Target, a bacterial SCP2 sterol-binding domain-containing protein: MSEVSELFDQMASRFDADEWGGTEATMEFNITGDDGGTWTAHIEDGSLRVEEGPAEEPTMSLTCSAEDFVKIANGELNGVNAFMMGKLKIDGEMSLAMKLQTLLS

Starting minibinder: DNKIDVKKLSKKDLMLIMKSIVESVEYIEEHLLDDEEFMKKNKERLKEMKKLVKEFKKKIEDEFLKELVEVLKDDKKRVALGEIMEDVQKKKN

All structures and binding effects described here are predicted by computation, not measured in a laboratory.

How does changing the binder's I to L at position 4, V to K at 79 and Q to E at 89 affect affinity?

Prediction: It probably lowers it, so the starting design remains the template for further changes. Loop residue I4 rests against target F83, while in helix 4, V79 meets target M85 and Q89 grazes target N78 and N81. The variant cannot be placed reliably. Charged lysine may suit the greasy methionine poorly.

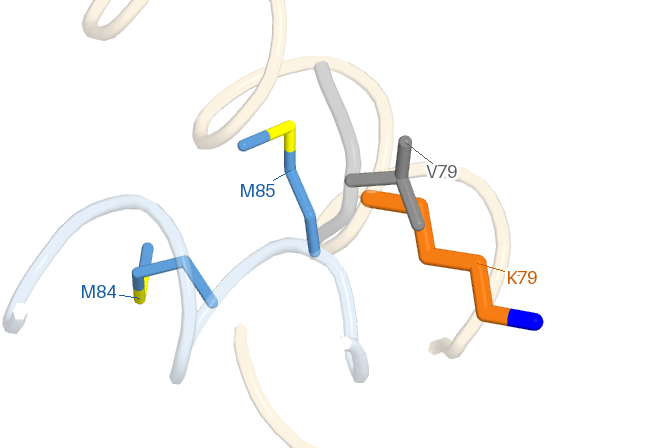
V to K at position 79 near target M84 and M85, with the old side chain gray, the new one orange and target residues blue. The close-ups each come from a single predicted structure, whose polar contacts are dashed; the text counts only contacts that most of the models share.

What's the likely effect of R to A at position 78, V to I at 79 and E to G at 83?

Prediction: Likely a loss in binding. In helix 4, R78 lies against target M84 and hydrogen-bonds to its backbone, while V79 and E83 touch target M85. Alanine and glycine remove much of that cover, perhaps explaining the variant's uncertain placement.

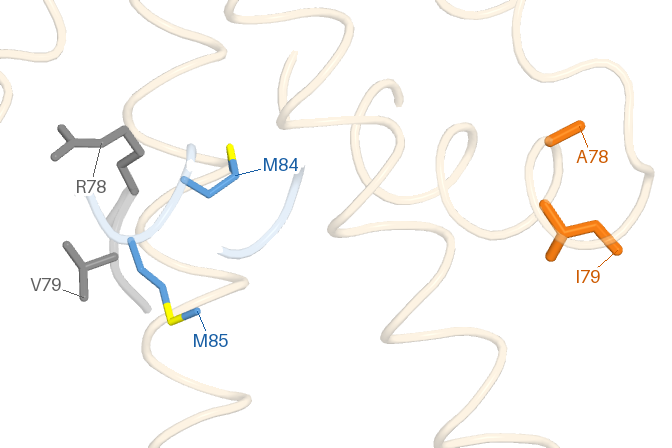
V to I at position 79 and R to A at 78, overlaid on the template's pose near target M84 and M85.

Relative to the template, do D to N at position 74, L to I at 81 and Q to D at 89 give a tighter or looser binder?

Prediction: Tighter, and this becomes the template. Loop position 74 makes no lasting contact either way, and I81 still meets target M84. D89 hydrogen-bonds to target N81, which glutamine only grazed. Elsewhere, binder M85 gains contact with target N81, while L16 loses target M94 and E86 its bond to target N78. The new hydrogen bond may help, but is not tested alone.

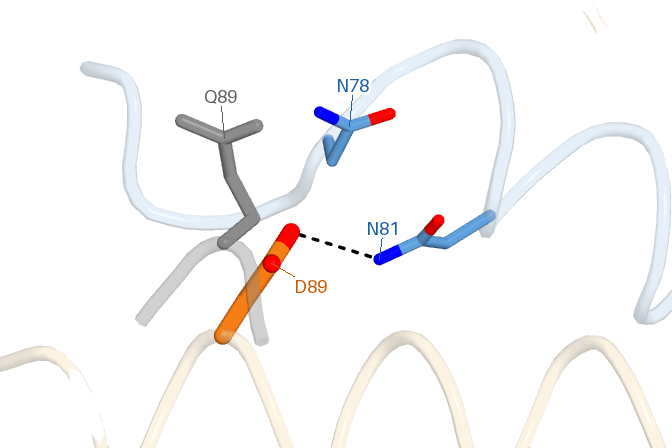
Q to D at position 89, with target N78 and N81.

Are K to G at position 19 and V to A at 71 expected to increase affinity?

Prediction: Yes, a large increase is expected, and both carry forward. These positions, in helices 1 and 3, have no stable target contact before or after. Yet K3's backbone now bonds to target K89, D13 bonds to target S95, and L16 regains target M94. I17 loses target F83, and binder M85 loses its packing with target N81. Smaller side chains may let the helices settle differently, though the contacts do not establish the cause.

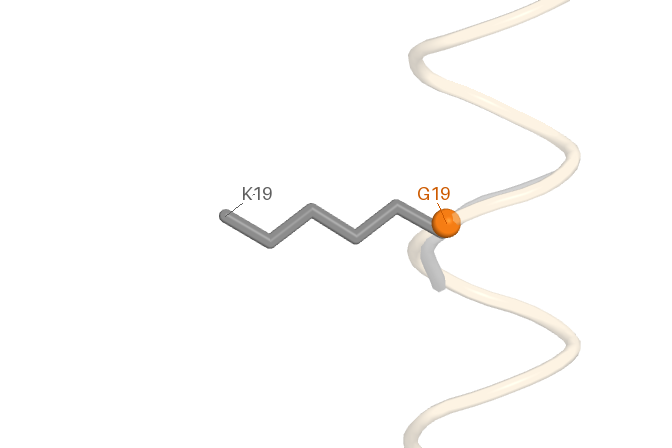
K to G at position 19, with no target residue close enough to draw.

How do K to L at position 12, I to L at 17 and S to V at 20 affect affinity?

Prediction: They probably lower it sharply. Along helix 1, K12 leans on target S95, I17 fits against target M84 and M94, and S20 brushes target V80. No dependable binding arrangement emerges afterward, suggesting that a greasier helix is no substitute for shape.

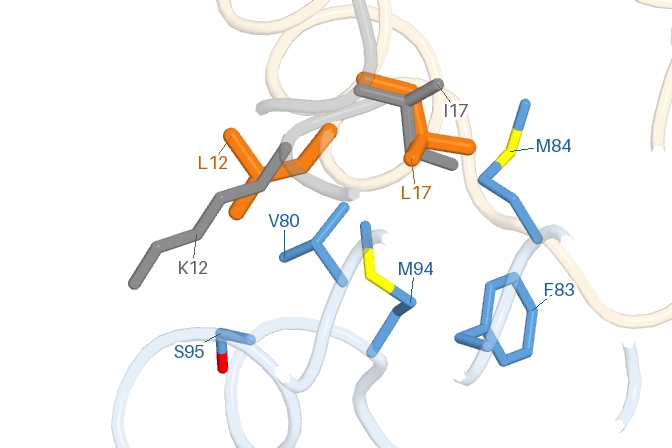
I to L at position 17 and K to L at 12, with target V80, F83, M84, M94 and S95.

What's the likely effect of K to M at position 3, L to V at 9 and D to N at 13?

Prediction: Likely a large loss, with the binder's position unresolved. In the opening loop, K3's backbone bonds to target K89 and L9 contacts target F83. D13, in helix 1, hydrogen-bonds to target M94 and S95. Valine may fall short of the ring, and neutral asparagine may accept those bonds less well.

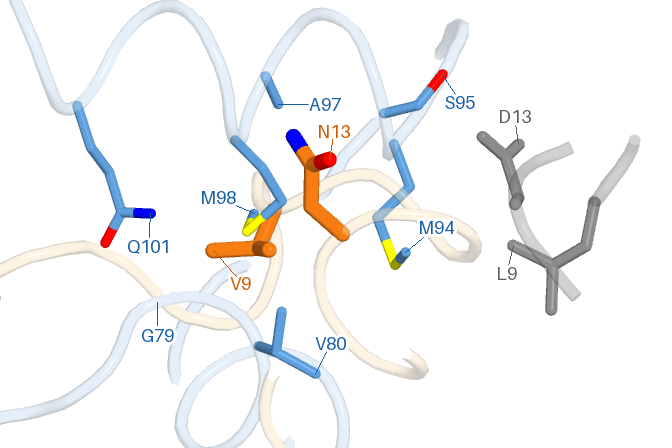
D to N at position 13 and L to V at 9, overlaid on the template's pose near target V80, M94, S95 and M98.

Do V to E at position 79, E to Y at 86 and D to E at 89 make binding tighter or looser?

Prediction: Much looser. Besides V79's contact with target M85, these changes reach a polar network. E86, in helix 4, lies against target L77, N81 and M85, and both it and D89 hydrogen-bond to target N78 and N81. The variant's placement is doubtful, possibly because that network cannot accommodate larger side chains.

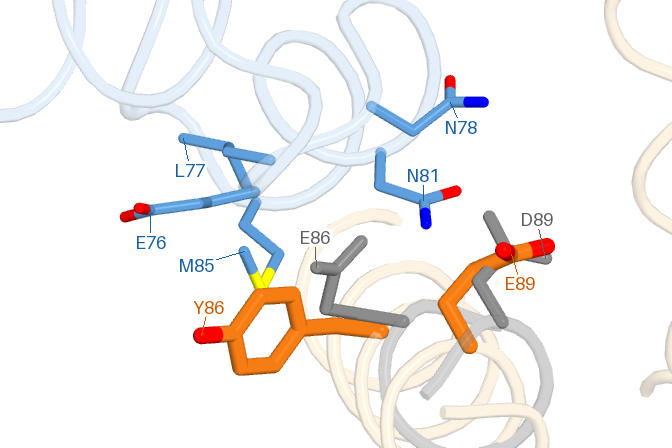
E to Y at position 86 and D to E at 89, with target L77, N78, N81 and M85.

Are V to L at position 79 and E to V at 86 expected to increase affinity?

Prediction: No, a large decrease is expected, and no trustworthy complex emerges. Leucine keeps position 79 nonpolar for target M85, but valine's side chain cannot make E86's hydrogen bonds to target N78 and N81, a plausible cause.

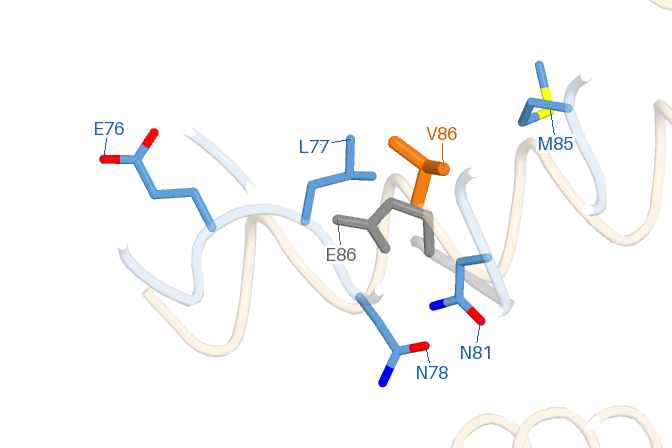
E to V at position 86, with target L77, N78, N81 and M85.

How do K to E at position 3 and E to N at 86 affect affinity?

Prediction: They probably lower it. E3 merely skims target K89, losing the backbone bond despite their opposite charges. N86 keeps contact with target M85 but loses target L77, N78 and N81, suggesting that polarity needs glutamate's reach or charge here. I17 regains target F83, apparently without compensating.

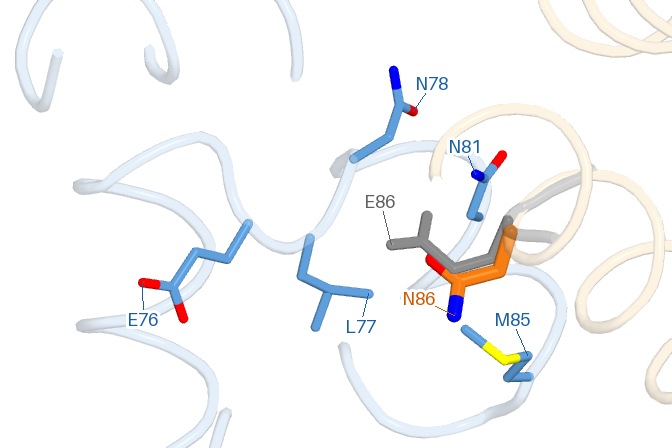
E to N at position 86, with target L77, N78, N81 and M85.

What's the likely effect of L to F at position 9, D to E at 13 and E to Q at 86?

Prediction: Likely a large loss, leaving the binding arrangement unclear. Phenylalanine adds bulk beside target F83, glutamate lengthens the acid that bonds to target M94 and S95, and glutamine removes the charge facing target N78 and N81. Any of these could upset a close fit.

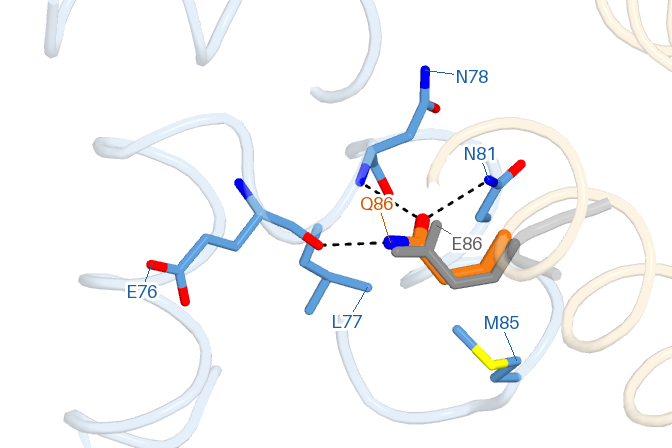
E to Q at position 86, with target L77, N78, N81 and M85.

Relative to the template, do N to S at position 2 and E to D at 83 bind tighter or looser?

Prediction: Much looser, with no reliable placement. Loop residue N2 only brushes target M85, G86 and K89, and E83 rests on target M85. Shorter aspartate may cover less methionine, but these contacts hardly explain so large a drop.

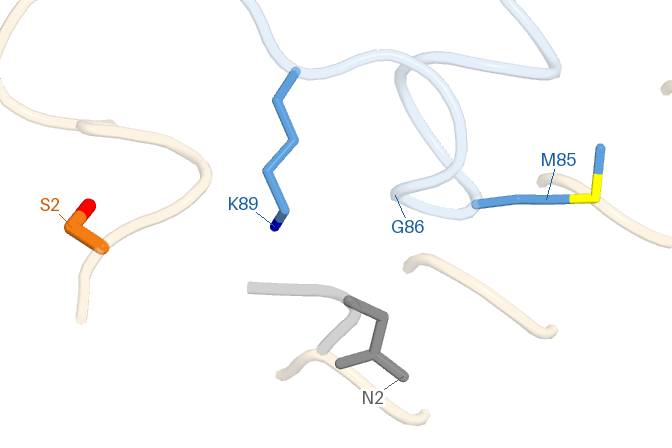
N to S at position 2, overlaid on the template's pose near target M85, G86 and K89.

Are K to R at position 3, L to R at 9 and D to N at 13 expected to increase affinity?

Prediction: No, a large decrease is expected. R3 loses the bond to target K89 and only grazes target D91, while R9 leaves target F83. N13 holds target M94 but trades target S95 for the backbone of target G92. Also lost are D1's backbone bond to target K89, K8's salt bridge to target D91 and K12's contact with target S95. Losing the leucine anchor may loosen the whole loop.

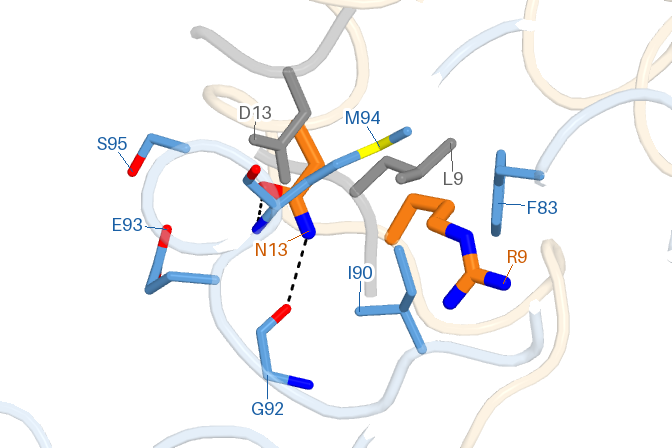
D to N at position 13 and L to R at 9, with target F83, G92, M94 and S95.

How do R to I at position 78, E to L at 83 and E to D at 86 affect affinity?

Prediction: They probably lower it greatly, and the variant's location is uncertain. Leucine could suit target M85, but isoleucine cannot supply arginine's hydrogen bond to target M84, and aspartate may be too short for target N78 and N81.

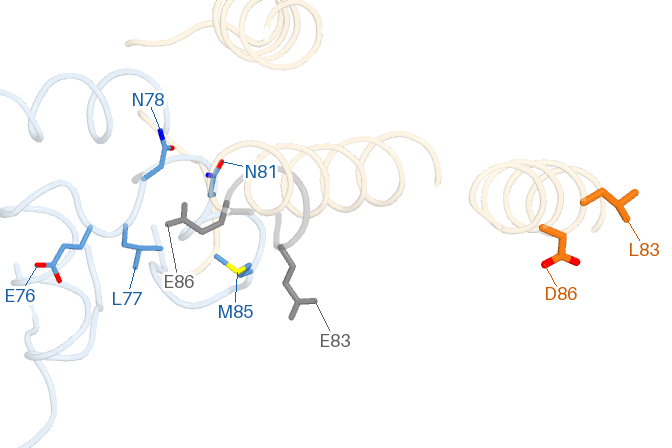
E to D at position 86 and E to L at 83, overlaid on the template's pose near target N78, N81 and M85.

What's the likely effect of K to H at position 12, I to Y at 17 and E to Y at 83?

Prediction: Likely a large loss, without a dependable model of the complex. Rings replace the side chains touching target S95, M84, M94 and M85, and may be too broad or rigid for those spaces.

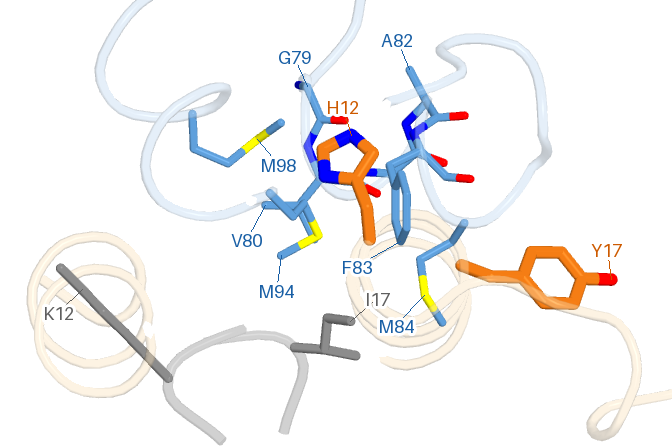
I to Y at position 17 and K to H at 12, overlaid on the template's pose near target F83, M84 and M94.

Do K to L at position 12, D to W at 13 and R to L at 78 make binding tighter or looser?

Prediction: Much looser, with placement in doubt. Bulky tryptophan replaces the small acid bonded to target M94 and S95, while leucines replace K12 beside target S95 and R78 bonded to target M84. Added nonpolar surface seemingly cannot replace those polar anchors.

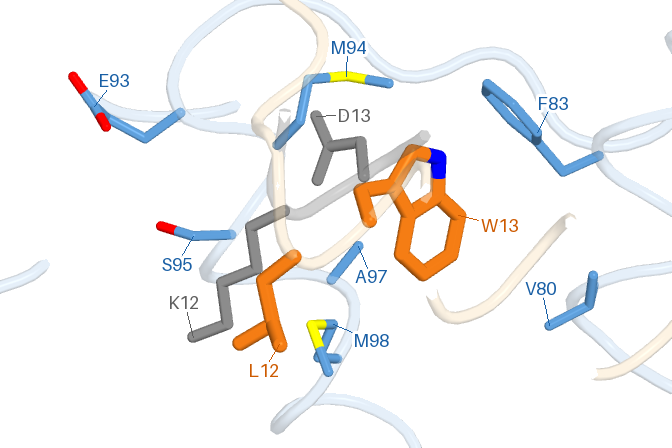
D to W at position 13 and K to L at 12, with target M94, S95 and M98.

Are K to E at position 8 and E to A at 86 expected to increase affinity?

Prediction: No, a large decrease is expected, and the arrangement is unresolved. Loop residue K8 forms a salt bridge with target D91, which glutamate would repel. Alanine cannot make E86's bonds to target N78 and N81. Both may contribute.

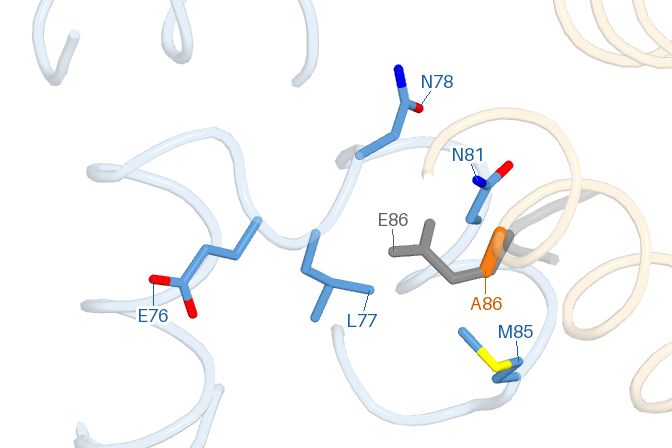
E to A at position 86, with target L77, N78, N81 and M85.

How do K to S at position 12 and I to Y at 17 affect affinity?

Prediction: They probably lower it sharply, leaving no convincing placement. Serine offers target S95 less surface than lysine, and tyrosine may crowd target M84 and M94 where isoleucine fits.

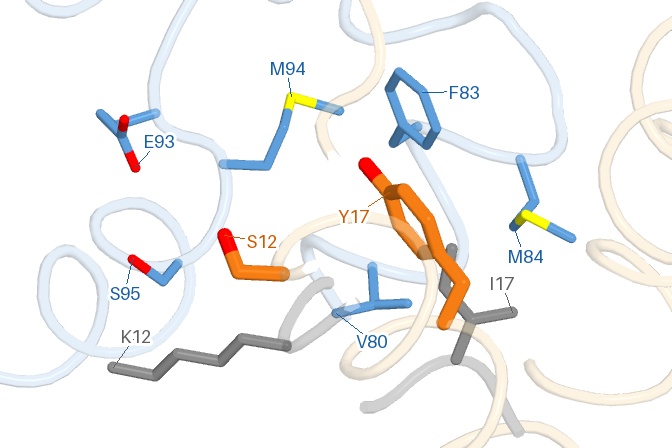
I to Y at position 17 and K to S at 12, with target F83, M84, M94 and S95.

The best design is the template from round 4, predicted to bind far better than the start, with a confidently modelled interface. It carries K to G at position 19, V to A at 71, D to N at 74, L to I at 81 and Q to D at 89.

Final sequence: DNKIDVKKLSKKDLMLIMGSIVESVEYIEEHLLDDEEFMKKNKERLKEMKKLVKEFKKKIEDEFLKELVEALKNDKKRVAIGEIMEDVDKKKN

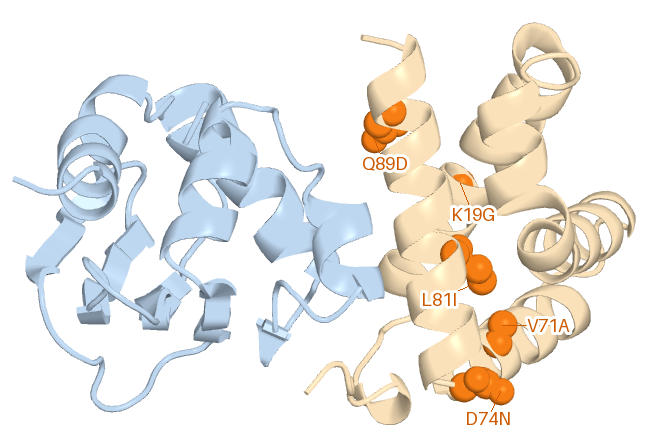
The whole final complex, with the target pale blue, the binder pale orange and side chains that differ from the start as orange spheres.

What does this target want from a binder?

The predictions favor aliphatic side chains over its nonpolar patch: I4 and L9 on target F83, L16 on target V80, M94 and M98, I17, L72 and I81 on target M84, and V79 on target M85, joined there by E83's long side chain.

Around that patch, they favor well-matched polar partners: D1 for target K89, K8 for target D91, K12 beside target S95, D13 for target M94 and S95, R78 for the backbone of target M84, and E86 and D89 for target N78 and N81. Small residues at 19 and 71 are favored as a pair.

They disfavor variants that replace D13 or E86, even conservatively, put rings at 9 or 17, or swap polar anchors for greasy ones. Since every round combines changes, each position's individual role remains an inference.